# Minibinder design against a RidA family protein

The target is a RidA family protein from the Telluria group.

Target sequence: MLRSVVMLAVLGLAAHSAQAEAIRKANPPSVPKPVAAYSHVAVVPPGTRLLYLAGQVGNRADGTVPATIEEQAVQALENIRLILAAEGAGPEDIVKLTFYAAAKPTDMAKIGAKRAQMLGKSPPPPSTWVYVSGLASPQYLIEVEAIAAVPDKAPTR

Starting binder: GDDDDDDLSDLSKEELEFIRDYIKAVIEYKKEQGKDDDDELEIILDDLETGKLTKEQLWNFFLQ

Co-folded model of the target and the binder:
Amino acid sequence: MLRSVVMLAVLGLAAHSAQAEAIRKANPPSVPKPVAAYSHVAVVPPGTRLLYLAGQVGNRADGTVPATIEEQAVQALENIRLILAAEGAGPEDIVKLTFYAAAKPTDMAKIGAKRAQMLGKSPPPPSTWVYVSGLASPQYLIEVEAIAAVPDKAPTR
Amino acid sequence: GDDDDDDLSDLSKEELEFIRDYIKAVIEYKKEQGKDDDDELEIILDDLETGKLTKEQLWNFFLQ
């Protein structure tokens, strides 16, 4: 009776469920260390829904705009938080922040406090700060753009 | 701790706690990345807890 020796190793299916892999934020060791509190890269796993937020200026719900760039930045970050919440997301889901500043802040403390409040214990996302000659209207002194990623199972149906 | 214009006295206690907790989280994150040969974050945390942290140090922490 001939025994067939089947190489059962032929079909090494790495059928790993990519299910629920978290966003990985990292600083590759081959890259010079970040010069501030950010990550070099955020790696978004498959099966996530990407959220591209419009750039946020410092407008309040009543349409008013604070006078200072510091107050405008705090409000712009709050507006990002509100958009994320409406999509069932939080600041921990942010994978990129970009700040477009039409003026130099004299004081980072309030802006830093707002960023810290939002990010909590989450690893800091990749971040860019640039100065620009102007925004869509001269009253706007800063615009903040966010990209976020959430698991594909969106809330509600 | 000094009472000059460079201190953080214009922040509420809650805002200072957010910053402190965030600095701690960044320190822990860097330890998990296996890259903790830079003591500057520990100095920043100690300066915050002793009332010595300046607005310039916060600027460099967030924007450098």

All structures and binding effects described here come from computation, not from experiment.

## 1. Leu63 to Ala

The binder's Leu63, in the C-terminal tail, only grazes the target's Ala36, Met108 and Trp129. The Ala mutant has higher predicted affinity than the starting binder and becomes the working design.

Alanine brushes the same residues, so leucine's bulk seems unnecessary. Elsewhere, the target's Asp107 loses both an unfavorable like-charge neighbor, binder Asp10, and its salt bridge to binder Lys55, which leaves the source of the gain unclear.

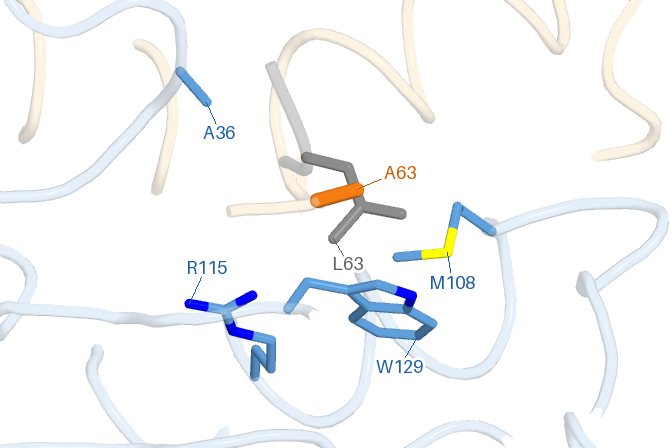
Leu63 to Ala beside target Ala36, Met108, Arg115 and Trp129, with the old side chain gray, the new one orange and target residues blue. The close-ups each come from a single predicted structure, whose polar contacts are dashed; the text counts only contacts that most of the models share.

## 2. Leu58 to Lys

Leu58, in the binder's third helix, rests against the target's Ala109. Our model estimates that lysine here sharply diminishes binding, and the swap is dropped.

The mutant cannot be placed on the target with confidence. A charged amine is probably costly to bury against alanine's methyl group, which offers it no partner.

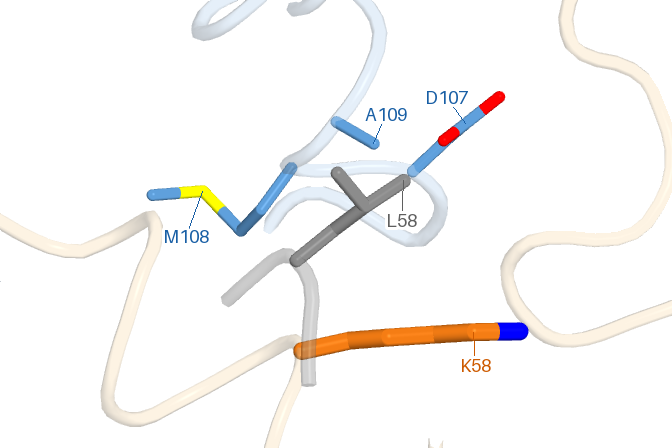
Leu58 to Lys near target Asp107, Met108 and Ala109.

## 3. Tyr29 to Arg

Tyr29, in the binder's first helix, lies against target Lys25, Pro123 and Pro124 and hydrogen bonds to Ser39 and the backbone of Lys25 and Ala26. The predicted effect of arginine on binding is unfavorable, so tyrosine stays.

Arginine keeps only the Pro123 contact. Binder Tyr22 picks up target Pro124, but binder Gln33 loses its hydrogen bond to the target's Asn27 backbone. The site appears to want both a flat ring against the prolines and a well-placed hydroxyl.

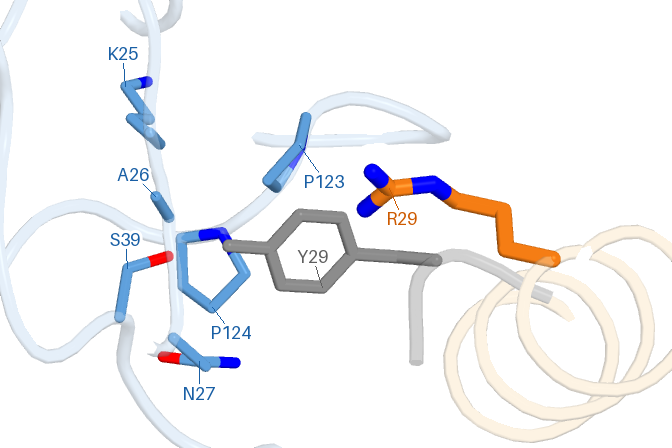
Tyr29 to Arg among target Lys25, Ala26, Asn27, Ser39, Pro123 and Pro124.

## 4. Gln64 to His

Gln64, the binder's last residue, touches target Ala36 and Tyr38, and its backbone hydrogen bonds to target Ser127. With histidine in place, the binder is predicted to outperform the working design, and the swap is carried forward.

His64 lets go of Ala36 but keeps the other contacts. Its backbone now also bonds to target Arg115, and its side chain to the Ser127 backbone. These bonds plausibly fasten the tail more firmly.

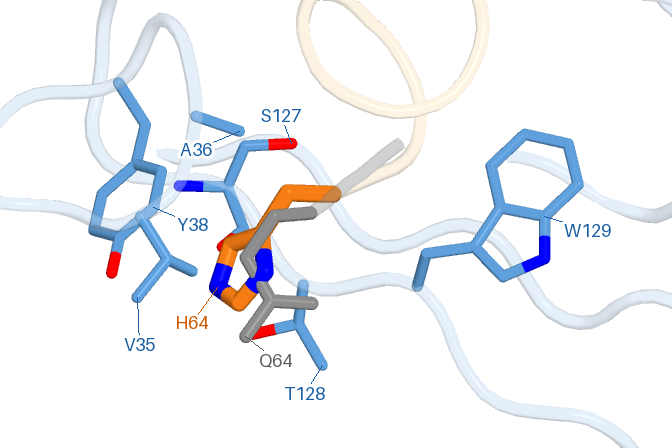
Gln64 to His near target Val35, Ala36, Tyr38, Ser127 and Trp129.

## 5. Phe61 to Arg

Phe61, in the binder's third helix, sits against the target's Ala37, and their backbones share a hydrogen bond. The Arg mutant has far lower predicted affinity than the working design and is set aside.

No reliable bound arrangement emerges. A long, charged side chain may be a poor neighbor for this nonpolar stretch of target loop.

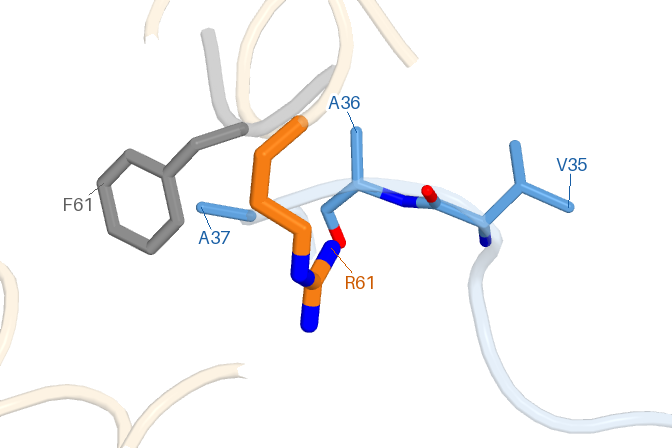
Phe61 to Arg, overlaid on the earlier design's pose, with target Val35, Ala36 and Ala37.

## 6. Phe18 to Thr

Phe18, in the binder's first helix, leans on Ala116 and Gln117 of a target helix. Our model estimates that threonine weakens binding, so phenylalanine is retained.

Threonine reaches the same residues, but being small and partly polar, it probably covers them less well. Binder Ser9 also loses a hydrogen bond to target Asp107.

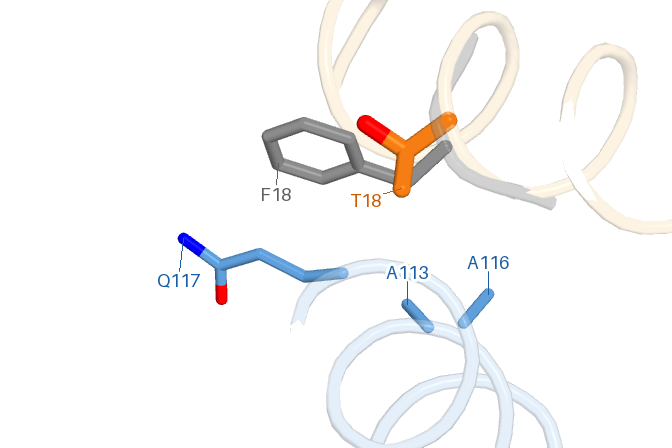
Phe18 to Thr facing target Ala113, Ala116 and Gln117.

## 7. Leu8 to Met

Leu8, in the binder's N-terminal loop, nestles against target Asp107 and Ala109. Methionine is predicted to be unfavorable for binding and is not kept.

Met8 makes no lasting contact with the target. Binder Ser9 loses its bond to target Asp107, and binder Ile19 leaves target Gly112. Branched leucine may seat this loop better than flexible methionine does.

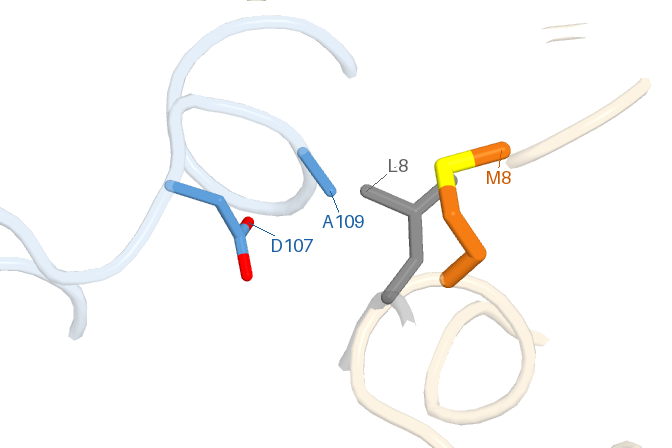
Leu8 to Met beside target Asp107 and Ala109.

## 8. Lys55 to Ile

Lys55, in the binder's third helix, lies against the target's Asp107. With isoleucine there, the binder is expected to underperform the working design, which keeps its lysine.

Isoleucine still touches Asp107. Although the working design no longer shows a salt bridge here, a positive charge probably suits the nearby carboxylate better than plain hydrocarbon does.

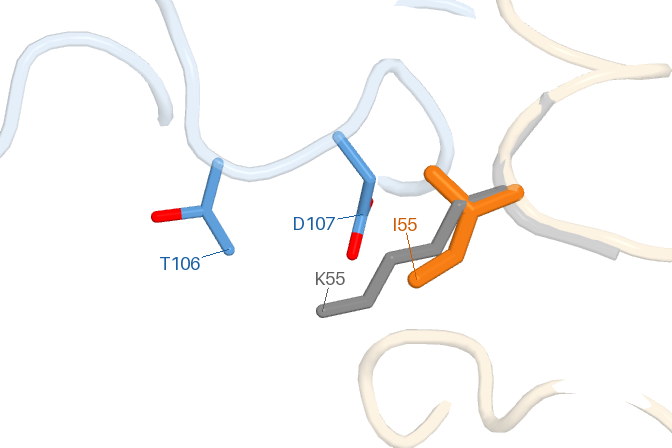
Lys55 to Ile beside target Thr106 and Asp107.

## 9. Tyr22 to Ile

Tyr22, in the binder's first helix, covers Ala116 and Leu119 on the target helix. Predicted affinity is much lower for the Ile mutant than for the working design, and it goes no further.

The model finds no convincing way to dock it. Isoleucine is hydrophobic but short and branched, and likely cannot fill the space that tyrosine's ring spans.

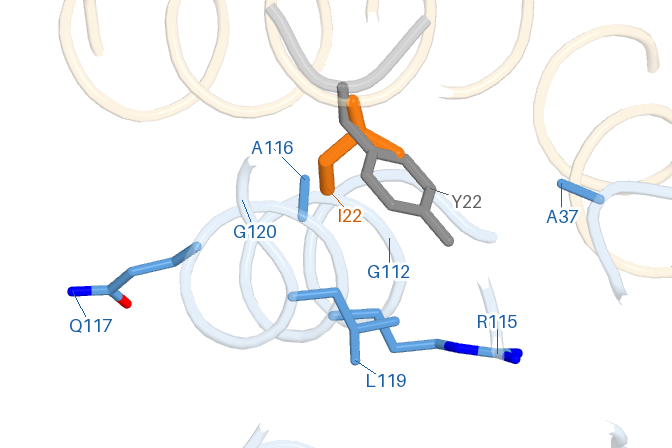
Tyr22 to Ile, overlaid on the earlier design's pose, with target Ala37, Gly112, Arg115, Ala116, Leu119 and Gly120.

## 10. Phe61 to Val

Binder Phe61 contacts target Ala37 through both packing and a backbone hydrogen bond. Our model estimates that valine leaves binding about the same, and the working design is unchanged.

Valine gives up the packing but preserves the bond. Taken with the arginine mutant, this suggests that the ring is optional, provided the replacement is nonpolar and leaves the backbone in place.

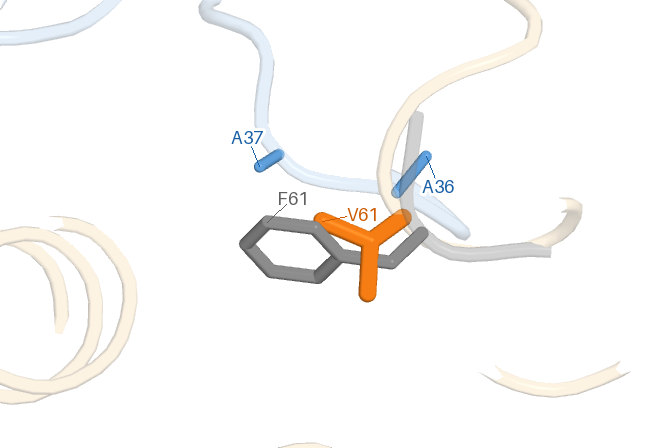
Phe61 to Val beside target Ala36 and Ala37.

## 11. His64 to Asp

His64, in the binder's tail, touches target Tyr38 and hydrogen bonds to Arg115 and Ser127. Evaluated for binding, aspartate is predicted to be unfavorable, so histidine remains.

Asp64 keeps only the Tyr38 contact. Binder Ser9 and Ile19 also lose their contacts with target Asp107 and Gly112, respectively. Unlike histidine, a charged aspartate side chain cannot donate a hydrogen bond, which may help explain why the tail loses its hold on Ser127.

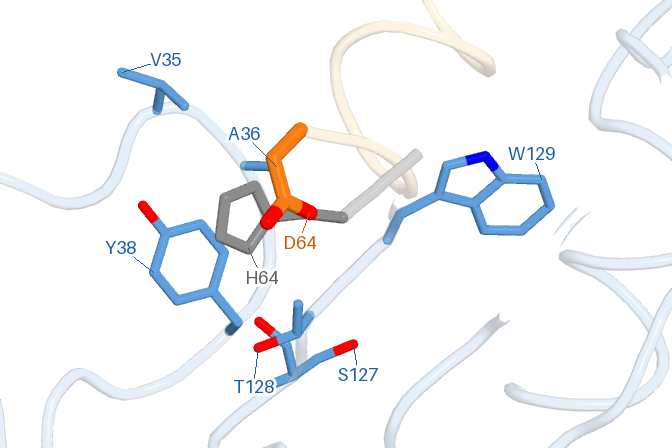
His64 to Asp near target Val35, Ala36, Tyr38, Ser127 and Trp129.

## 12. Ile23 to Thr

Ile23, in the binder's first helix, has no persistent contact with the target. With threonine in place, the binder is predicted to fall far short of the working design, and the swap is discarded.

The modelled complex becomes uncertain, which no direct contact explains. Ile23 may support the binder's own hydrophobic core, where a smaller, polar residue could unsettle the helices.

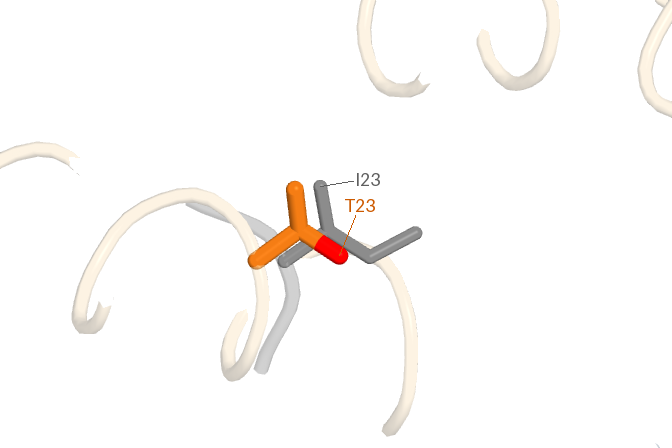
Ile23 to Thr, with no target residue close enough to draw.

## 13. Leu11 to Met

Leu11, in the binder's N-terminal loop, presses on target Ala109 and Lys110. The Met mutant has lower predicted affinity than the working design, so leucine stays.

Methionine keeps both contacts, but binder Asp10 again approaches the like-charged target Asp107. Binder Ser9 loses its bond to that aspartate, and binder Ile19 leaves target Gly112. As at position 8, leucine's shape may help position the loop.

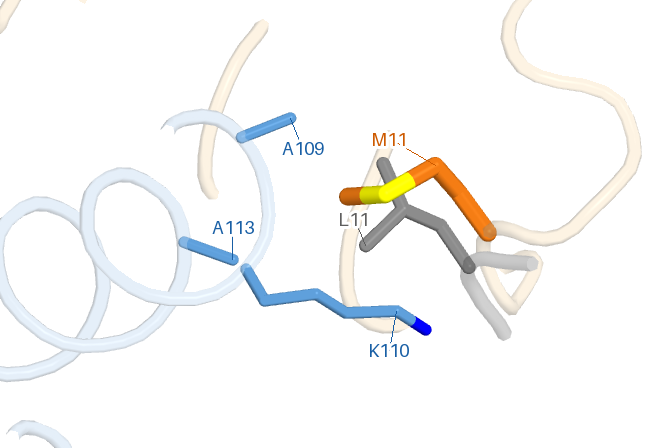
Leu11 to Met beside target Ala109, Lys110 and Ala113.

## 14. Lys55 to Leu

The binder's Lys55 rests on the target's acidic Asp107. Our model estimates that leucine greatly reduces binding, and lysine is kept.

Leucine only skims target Asp107 and Ala109. Both hydrophobic replacements remove a complementary charge, and leucine also loses close packing, perhaps explaining why it fares worse than isoleucine.

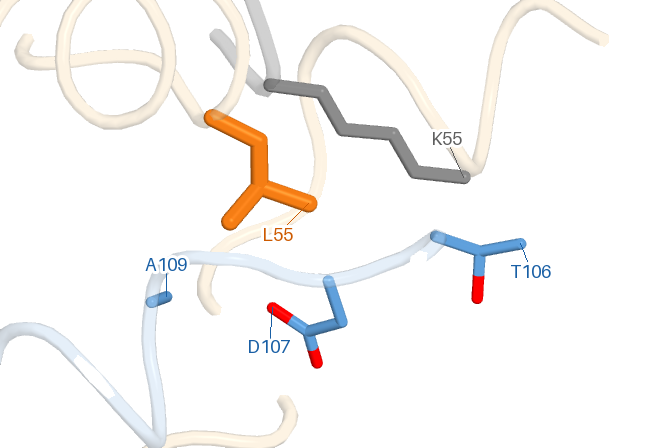
Lys55 to Leu near target Thr106, Asp107 and Ala109.

## 15. Ala25 to Val

Ala25, in the binder's first helix, touches Lys121 in a target loop. The predicted effect of valine on binding is favorable, and this mutant becomes the working design.

Valine keeps the Lys121 contact. Nearby, binder Tyr22 now meets target Gly120 and hydrogen bonds to the Ser122 backbone, while binder Ile19 leaves target Gly112. The added bulk may settle the helix against this loop and bring tyrosine's hydroxyl within reach.

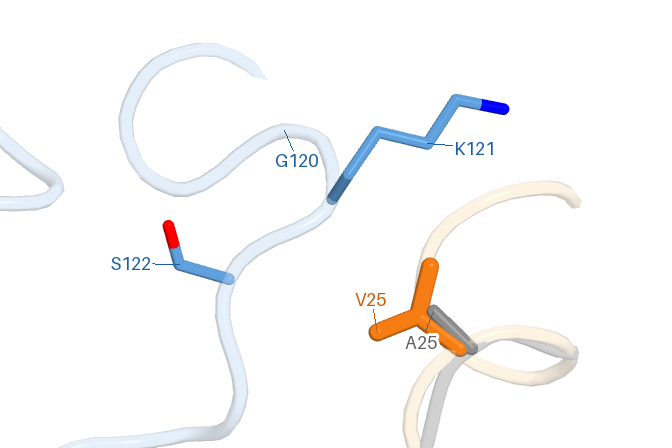
Ala25 to Val beside target Gly120, Lys121 and Ser122.

## 16. Tyr22 to His

Binder Tyr22 now touches target Ala116, Leu119, Gly120 and Pro124 and bonds to the Ser122 backbone. With histidine there, the binder is predicted to trail the working design, so tyrosine is retained.

Histidine loses the Gly120 contact and the hydrogen bond. Binder Tyr29 and Phe62 also stop packing against target Pro124 and Arg115, respectively. A flat ring seems to preserve more of the fit than isoleucine does, but histidine lacks tyrosine's reach.

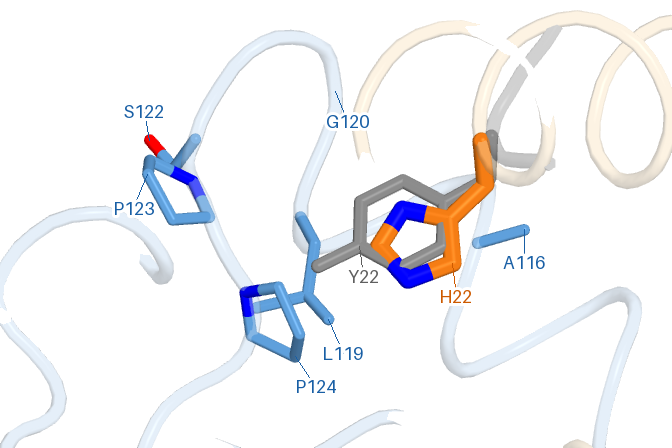
Tyr22 to His among target Ala116, Leu119, Gly120, Ser122 and Pro124.

## 17. Lys35 to Gly

Lys35, in a binder loop, does not regularly touch the target. The Gly mutant has predicted affinity similar to the working design's and is not adopted.

Glycine makes no regular contact either, suggesting that this side chain contributes little to the interface.

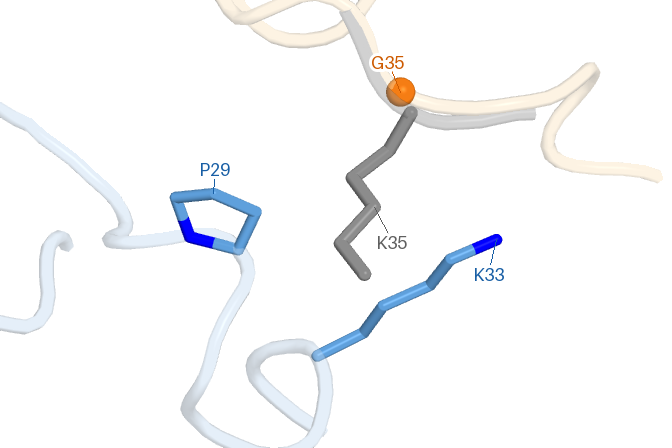
Lys35 to Gly with target Pro29 and Lys33.

## 18. Asp36 to Glu

Asp36, in the same binder loop, just brushes the target's Lys33. Our model estimates that glutamate makes little difference to binding, and aspartate stays.

Glu36 forms no stable contact. The charge is preserved, and the original contact was probably too marginal to matter.

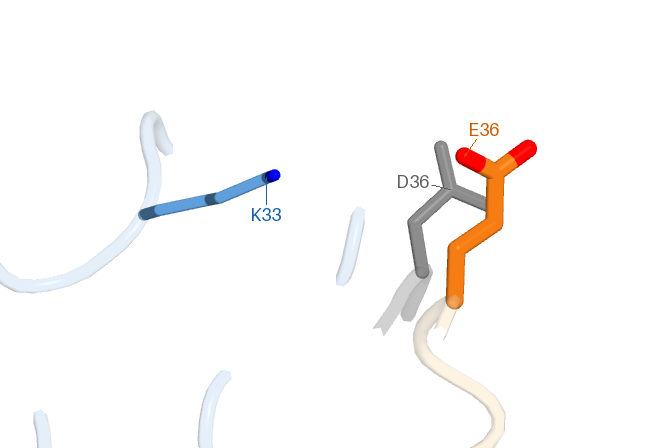
Asp36 to Glu near target Lys33.

## The final design

The best design combines Leu63 to Ala, Gln64 to His and Ala25 to Val. It is predicted to bind far better than the starting binder, with a confidently modelled interface.

Final binder: GDDDDDDLSDLSKEELEFIRDYIKVVIEYKKEQGKDDDDELEIILDDLETGKLTKEQLWNFFAH

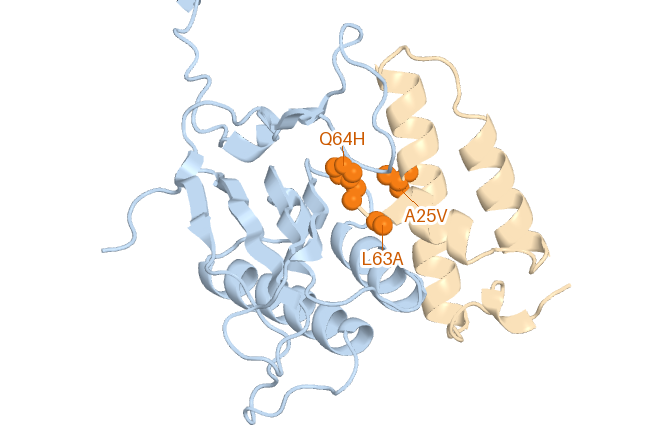
The final complex, with the target pale blue, the binder pale orange and the side chains changed from the start as orange spheres.

## What this target wants

The predictions favor nonpolar coverage of the target helix from Ala109 to Leu119, supplied by binder Leu8, Leu11, Phe18, Tyr22 and Leu58. Tyrosine suits binder positions 22 and 29, where it combines ring packing with hydrogen bonds, and valine beats alanine at 25. Binder Trp59 and Phe62 also pack against the target around Met108, though neither was varied.

Toward the binder's C-terminus, the predictions favor lysine at 55 beside target Asp107, phenylalanine or valine at 61, a small alanine at 63, and histidine at 64 bonding to target Ser127. Binder positions 35 and 36 appear tolerant.

They disfavor charged replacements at binder positions 29, 58, 61 and 64, hydrophobic ones at 55, smaller side chains at 18 and 22, and methionine at 8 or 11. They also favor keeping binder Ile23, even though it makes no lasting contact with the target.